The target was a bacterial protein from the order Xanthomonadales, annotated as containing a type IV restriction endonuclease domain of the Mrr family. The binding site consisted of a helical face and nearby loops, and the starting binder was a 68-residue miniprotein that engaged it through two helices. Every structure described here was computed, and every gain, loss or lack of effect was a computational estimate rather than a measurement.

Target sequence, which may represent one domain of the protein: MYSAAAWLLRAAGDTIWRGVALELERTHAPFLLAALAAGAAWSIALRLYRGDRRRRRLLDRQTGLDSIRAMHWTDFERLVGEAFRRWGYRIEETGLGGADGGVDLRLRKRGQLTLVQCKHWQSRSVGAPHVREMFGLMIHHQAQAIAIVTSGSFTRQAWTFAAGKPIELIDGRKLANMVRHLQRAGH

Starting binder sequence: SSDRDEARAALKRLRQERYQERIADMFRRVAEGGPDREEVLEEVMEEFDAFSARLEAAYDEGLAAIDA

Structure prediction before any mutation:
């Protein structure tokens, strides 16, 4: 008698809990899950919006080559990325530094991959060996083009190496001019 | 003159076409390299250095001929 009653009470308890779960599901659980998902989506969207505004403000606040040269190297990378984004490139955050020999940005436009290396060297010139190394990375990664962007300058030998190849060399002066044009175009 | 400027432009296009053809071959060889990709890359880069030297010498000779 007690053994059967105890079994019935446990079975009834399980049924009550299943009933409670069904009632929550029927009335509120889908709404609560949707609210949590909406909150998470909103939080992610707000973080992306704030990050995007920071990158845009970084580019728009530059007054010339001297301000570009004074920034920290991480901000220099962000500046270059924003400049290419405004030129219609989509930034893929892949192949970050390390073993890839200093590929800083991977850009996509019309299905074509461009690799970018940033050299924040205000007092040093970028020479042909660095350009050749990046060209080798282009072949290794099967990219259609490369760009090397420096806050400084390129040697004559670097320009000679780049000639006739899908290699864009952007020195500090050219970068400053490009930033000025992007500021005037508005965004 | 205008004719010399056009000749220089044509020579530049030819140099670019020769580089493009070479680079396409380098892409193909590295893509086909499998477990040896890194060795193939070093080989094609060394061959490219020699090719580039020959092509630039021919380009410079062409420029000199146009300017004479």
């Amino acid at each position: 008698m007690y053994s059967a009653a105890a079994w019935l009470l446990r079975a009834a308890g399980d049924t009550i809990w299943r009933g409670v779960a069904l009632e929550l599901e029927r009335t509120h659980a889908p709404f609560l899950l949707a609210a949590l998902a909406a909150g998470a989506a909103w939080s992610i969207a707000l973080r992306l919006y704030r990050g995007d505004r920071r990158r845009r403000r970084l580019l728009d606040r530059q007054t010339g080559l001297d301000s570009i040269r004074a920034m920290h190297w991480t901000d220099f990378e962000r500046l270059v990325g924003e400049a290419f984004r405004r030129w219609g490139y989509r930034i893929e955050e892949t192949g970050l530094g390390g073993a890839d020999g200093g590929v800083d940005l991977r850009l996509r436009k019309r299905g074509q991959l461009t690799l970018v290396q940033c050299k924040h060297w205000q007092s040093r010139s970028v020479g042909a060996p660095h350009v050749r190394e990046m060209f080798g990375l282009m072949i290794h990664h099967q990219a259609q083009a490369i760009a090397i962007v420096t806050s400084g300058s390129f040697t004559r030998q670097a320009w000679t190496f780049a000639a006739g190849k899908p290699i864009e060399l952007i020195d500090g002066r050219k970068l400053a001019n490009m930033v000025r044009h992007l500021q005037r175009a508005g965004h | 003159s205008s004719d010399r400027d056009e000749a220089r432009a044509a020579l530049k296009r030819l140099r670019q076409e020769r580089y493009q053809e070479r680079i396409a071959d380098m892409f193909r060889r590295v893509a086909e390299g499998g477990p040896d990709r890194e060795e193939v890359l070093e080989e094609v880069m060394e061959e490219f250095d020699a090719f580039s030297a020959r092509l630039e010498a021919a380009y410079d000779e062409g420029l000199a001929a146009i300017d004479a």

On the target, R132, F135, G136, M138, I139, H140 and F161 lay in helices, while Q142, A143 and the stretch from A163 to P166 lay in loops. The binder's first helix presented Y19, I23, M26, F27 and V30 to this surface, and its second presented R37, L41, M45, F48 and D49. Each design below made a single change to the baseline, meaning the best design up to that point, which at first was the starting binder.

Y19N, in the binder's first helix, ranked about level with the baseline. The tyrosine had rested against the target's G164 and K165 and formed a hydrogen bond with K165. The smaller asparagine still touched K165 but gave up both that bond and the contact with G164. This suggested that neither was essential, and that a hydrogen bond visible in a model need not contribute much. The baseline kept its tyrosine.

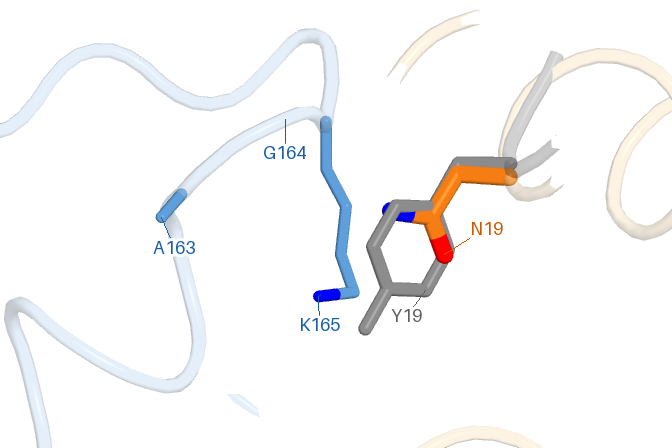
Y19N is shown beside the target's A163, G164 and K165, with the old side chain in gray, the new one in orange and target residues in blue. Here and below, any dashes link polar atoms that lie close in one sampled model; a bond that most other predictions lack is treated as absent in the text.

Y19R ranked far worse. Where tyrosine had lain along the target's G164 and K165, there were no new contacts to compare, because the variant could not be placed on the target with confidence. Arginine is long and positively charged, so repulsion from K165 or a poor fit against the loop could have been responsible. Both explanations remained inferences, and the change was dropped.

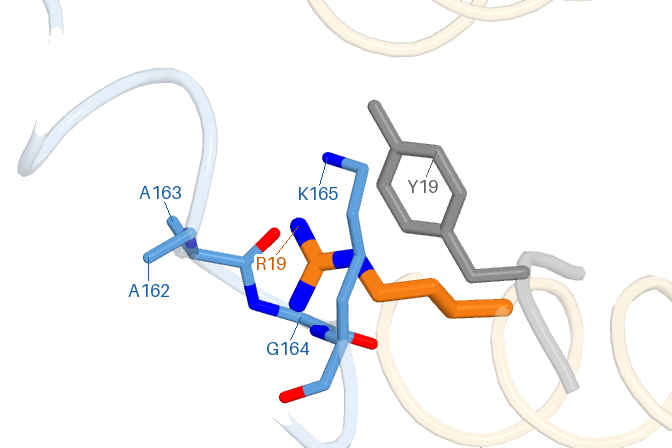
Y19R, laid onto the earlier design's pose, is shown with the target's A162, A163, G164 and K165.

D25Y, also in the first helix, was expected to enhance affinity. Neither the aspartate nor the tyrosine made any persistent contact with the target. Nearby, the target's M138 switched partners, meeting the binder's I23 instead of F27. Aspartate is a poor helix former in the middle of a helix, so replacing it may have steadied or subtly repositioned this segment, but the contacts did not establish a cause. D25Y was carried forward as the new baseline.

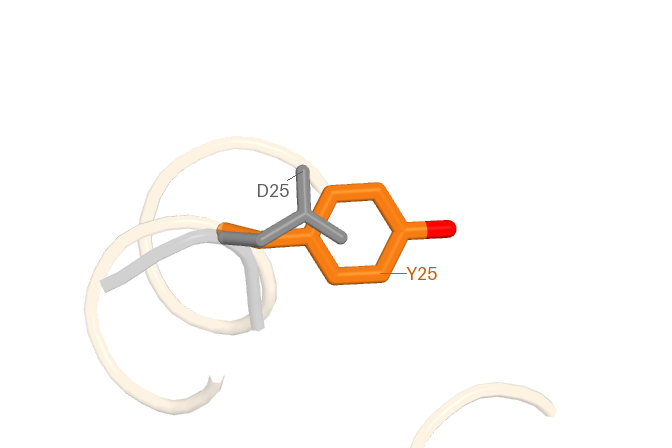
D25Y is shown on the binder, with no target residue close enough to be drawn.

F48Q, in the second helix, ranked worse than that baseline. The phenylalanine had nestled against the target's F135, F161 and K165, whereas glutamine reached only F135. The binder's M26 picked up a contact with F135, and its Y19 lost the hydrogen bond to K165. Aromatic rings and the hydrocarbon stem of a lysine make good partners for a phenyl ring, and a polar amide probably covered them less well. Phenylalanine stayed.

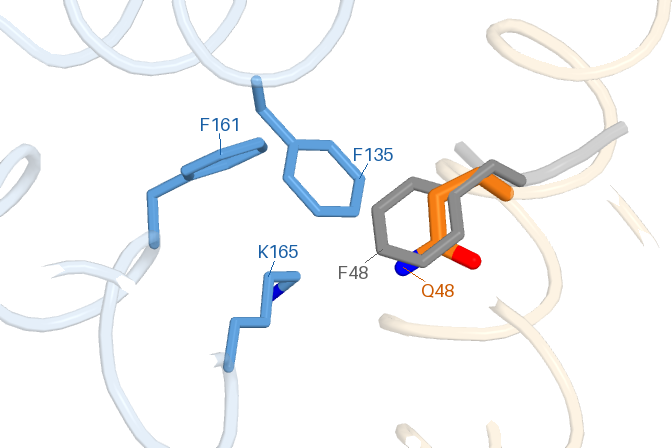
F48Q is shown with the target's F135, F161 and K165.

With M45Q, the design ranked far worse. The methionine had stretched from the second helix across the target's R132, F135 and G136, with a backbone-mediated hydrogen bond linking it to R132. The glutamine variant yielded no reliable model of the complex. Because glycine has no side chain, G136 leaves a hollow on the target helix that a flexible, nonpolar residue can cover. Glutamine is similar to methionine in length, so its polarity was the likelier problem. It was not kept.

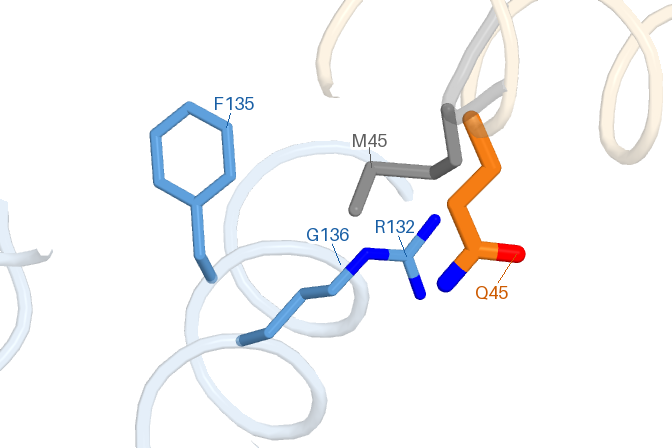
M45Q, superimposed on the earlier design's pose, is shown with the target's R132, F135 and G136.

A31K left the ranking essentially unchanged. The alanine, in the first helix, only grazed the target's Q142, and the lysine did the same. A position at the rim of an interface can often accept a long, charged side chain by letting it point into water, which was plausibly the case here. The baseline remained D25Y alone.

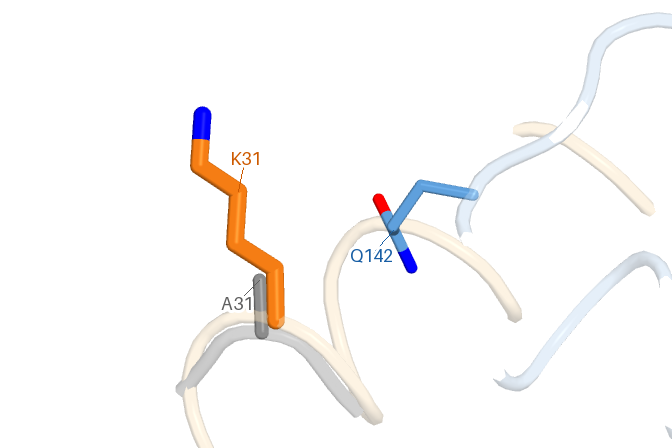
A31K is shown near the target's Q142.

Y19W was expected to reduce affinity substantially. Tryptophan lay against the target's G164 and K165, as tyrosine had, but made no hydrogen bond to K165, and the binder's I23 lost touch with M138. The missing bond was an unconvincing explanation by itself, since asparagine had also lacked it without penalty. More plausibly, the larger ring system crowded the loop and disturbed the seating of the first helix. Together with Y19R, this suggested that the position tolerated a smaller residue more readily than a longer or bulkier one. The change was discarded.

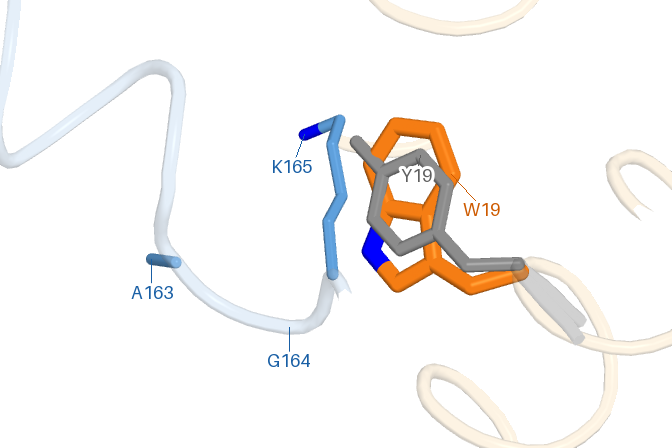
Y19W is shown beside the target's A163, G164 and K165.

F48Y ranked far below the baseline. The tyrosine preserved phenylalanine's contacts with the target's F135, F161 and K165 and even added a hydrogen bond to K165. The surroundings shifted, however. The binder's Y19 lost its own bond to K165, the target's M138 went back from I23 to F27, and the binder's M26 came into contact with F135. The extra hydroxyl may have been difficult to fit into a snug, largely nonpolar patch. With glutamine also ranking worse, the position appeared to favor a purely hydrophobic ring, and F48 was retained.

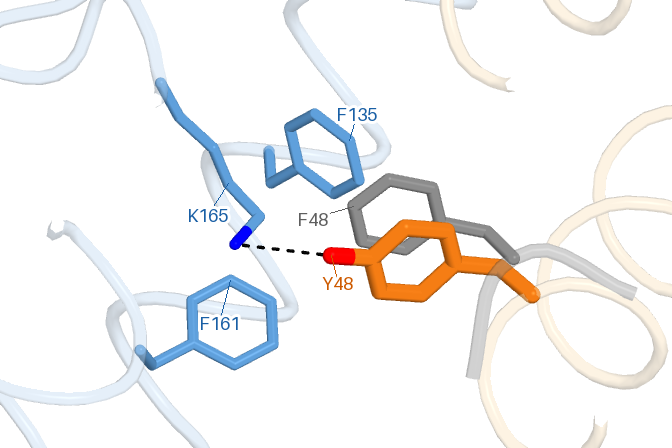
F48Y is shown with the target's F135, F161 and K165.

For M26A, in the first helix, the expected reduction in affinity was large. Alanine still touched the target's I139, as methionine had, so the position itself looked little different in its contacts. The losses appeared elsewhere: the binder's M45 lost its backbone hydrogen bond with R132, F48 parted from F161, and I23 again yielded M138 to F27. Since both helices were affected, methionine's bulk may have helped to hold them in the arrangement that matched the target. M26 stayed in the baseline.

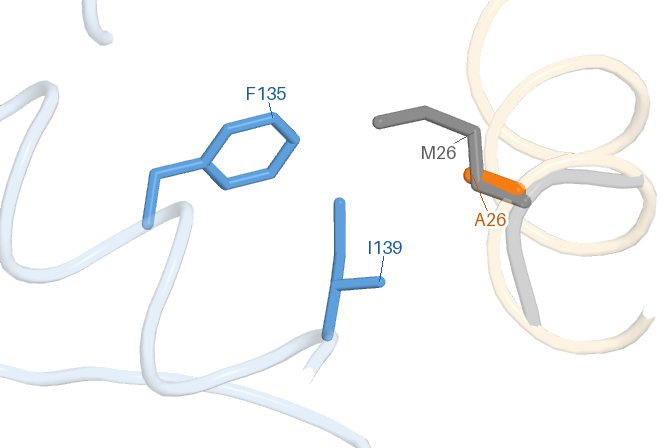
M26A is shown with the target's F135 and I139.

E46Q made no appreciable difference to the ranking. The glutamate, in the second helix, had only marginal contact with the target's R132, and so did the glutamine. Although an acid near an arginine might look useful, removing the charge carried no evident cost, implying that the pair contributed little. The change was not adopted.

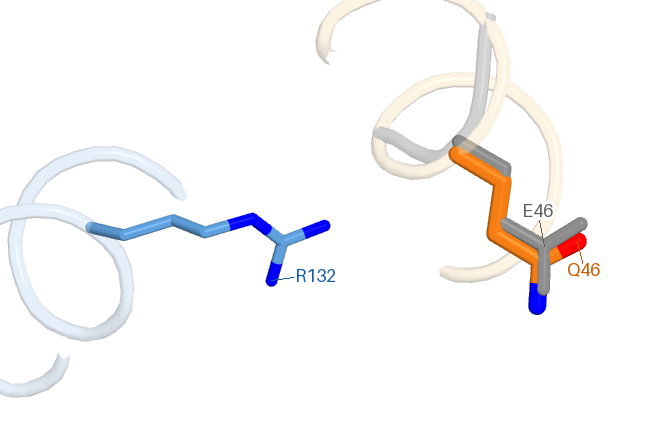
E46Q is shown near the target's R132.

E46L was expected to leave affinity roughly as it was. Like glutamate, leucine merely brushed the target's R132. Acidic, neutral polar and hydrophobic side chains had thus all fared alike, as would be expected of a position largely outside the interface. Its neighbor M45 had been far more sensitive, illustrating how one step along a helix turns a side chain toward a different environment. E46 remained.

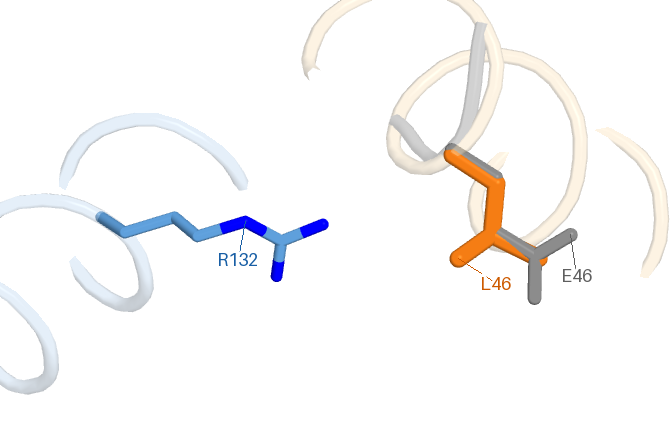
E46L is shown near the target's R132.

F27Q, in the first helix, ranked better than the baseline. The phenylalanine had leaned on the target's I139 and Q142, with a backbone hydrogen bond linking it to Q142. Glutamine kept these interactions and added hydrogen bonds to the backbone of the target's M138 and A143. The binder's I23 also gained contact with I139. Where a helix gives way to a loop, backbone groups are often left without partners, and an amide can both donate and accept hydrogen bonds as a phenyl ring cannot. That match probably explained the improvement. The baseline became D25Y/F27Q.

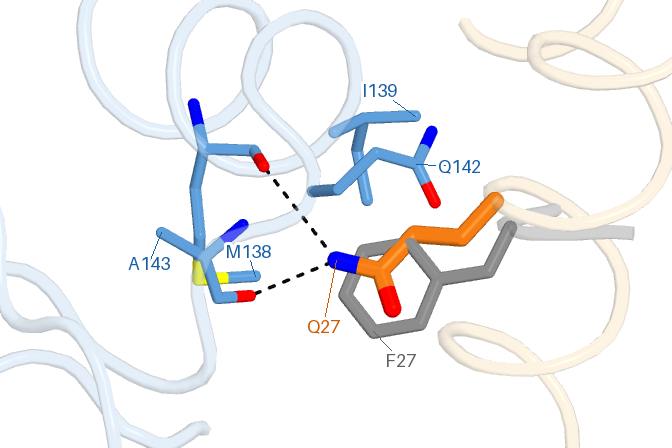
F27Q is shown with the target's M138, I139, Q142 and A143.

R37Q ranked on a par with the new baseline. From the second helix, arginine had formed a hydrogen bond to the backbone of the target's H140, while the shorter glutamine made only glancing contact with that residue. The lost bond lay toward the edge of the site, where water could presumably replace it at little cost. Arginine was kept.

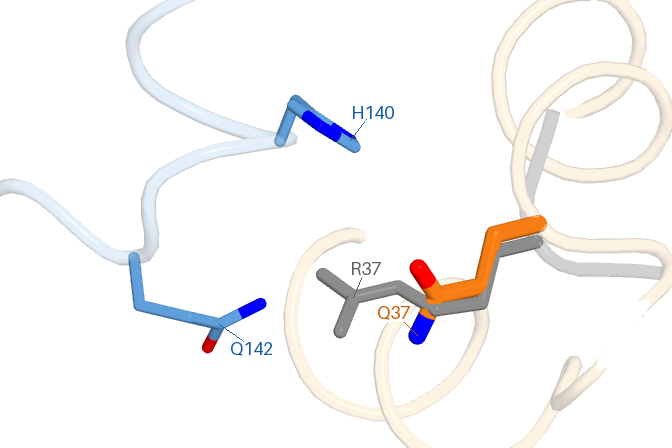
R37Q is shown with the target's H140 and Q142.

Y19N, this time made on the D25Y/F27Q baseline, again had little effect on the ranking. Tyrosine's contacts with the target's G164 and K165, including its hydrogen bond to K165, gave way to a hydrogen bond from asparagine to the G164 backbone. Asparagine was therefore tolerated in both backgrounds despite different modelled contacts, supporting the idea that no particular bond was required here. It offered no advantage, and Y19 stayed.

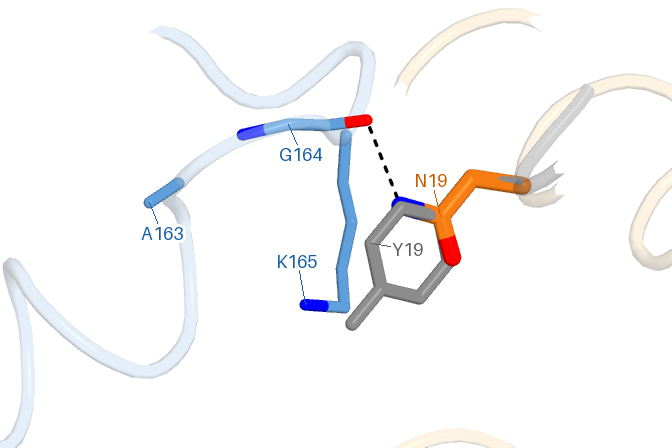
Y19N in the D25Y/F27Q background is shown beside the target's A163, G164 and K165.

No clear change in affinity was expected from D49Q. The aspartate, in the second helix, had formed a salt bridge with the target's R132, whereas glutamine scarcely reached it. Exposed salt bridges often contribute little, because both charges are already well solvated before they meet. Along with the results at position 46, this suggested that R132 did not depend on any one acidic partner. The baseline was unchanged.

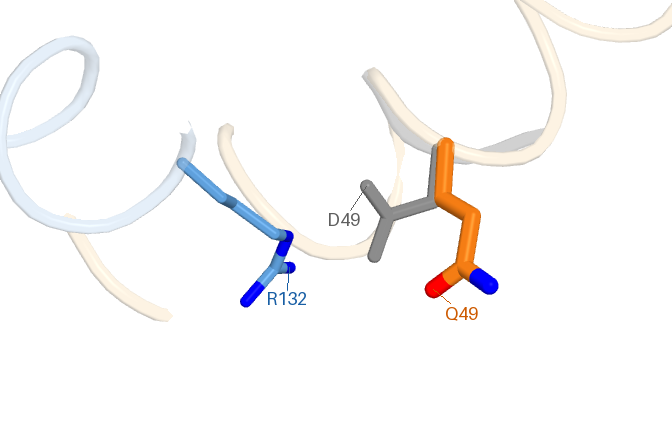
D49Q is shown near the target's R132.

Q20M ranked much the same as the baseline. Glutamine, in the first helix, had only skimmed the target's P166, while methionine settled against it, and the binder's R37 gained a close contact with H140. A proline ring is a reasonable partner for methionine, but this peripheral contact may have buried too little surface to matter. The change was not carried forward.

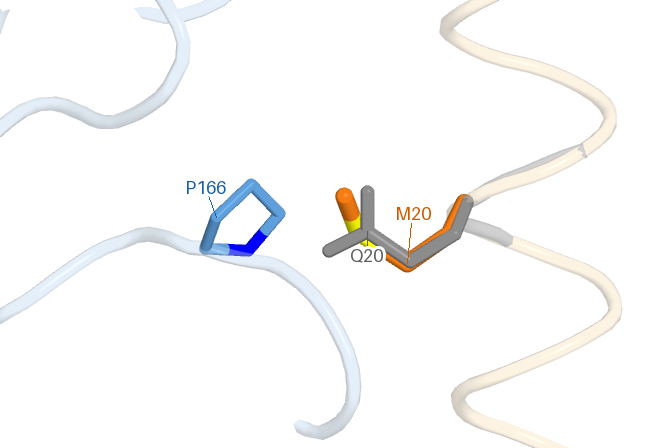
Q20M is shown beside the target's P166.

I23L was expected to reduce affinity. The isoleucine had sat among the target's F135, M138, I139 and P166, in the hydrophobic center of the site. Leucine kept its contacts with F135, M138 and P166 but lost I139. These side chains are isomers, with isoleucine branching closer to the backbone, so the result pointed to shape rather than overall hydrophobicity. Isoleucine was retained.

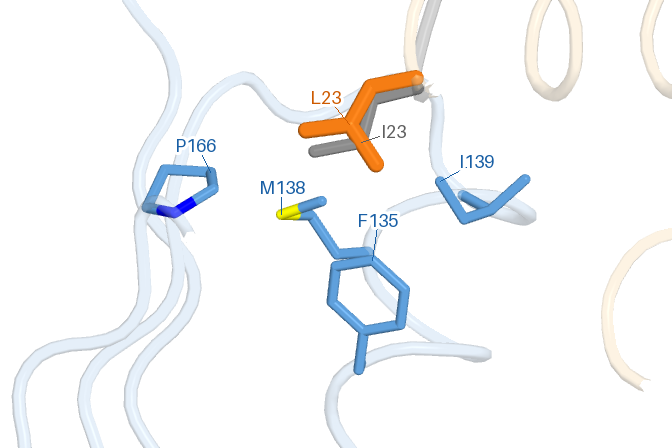
I23L is shown with the target's F135, M138, I139 and P166.

The best design overall was D25Y/F27Q. It ranked far better than the starting binder, and its interface was predicted with confidence.

Final binder sequence: SSDRDEARAALKRLRQERYQERIAYMQRRVAEGGPDREEVLEEVMEEFDAFSARLEAAYDEGLAAIDA

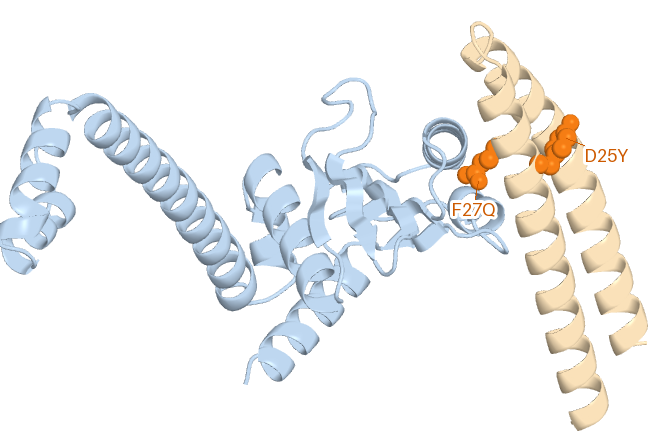
The whole final complex is shown with the target in pale blue, the binder in pale orange and the side chains that differ from the start as orange spheres.

For this target, the predictions favored a closely fitted hydrophobic center. That meant isoleucine at binder position 23 among the target's F135, M138, I139 and P166, methionine at 26 beside I139, methionine at 45 over F135 and G136, and phenylalanine at 48 against F135, F161 and K165. The binder's L41 also covered G136, I139 and H140, although it was never varied. At position 27 the predictions favored glutamine, whose amide could pair with the target backbone at M138 and A143. They also preferred tyrosine to aspartate at 25, apparently for indirect reasons.

The changes to avoid, by these estimates, were polar groups at 45 or 48, a small residue at 26, altered branching at 23, and long or oversized side chains at 19, where tyrosine and asparagine both served. Binder positions 20, 31, 37, 46 and 49 accepted the changes tried with little effect. Extra contacts at the rim brought no predicted benefit, so the predictions favored preserving the fit of the nonpolar center and placing a polar side chain where the target's backbone offered it partners.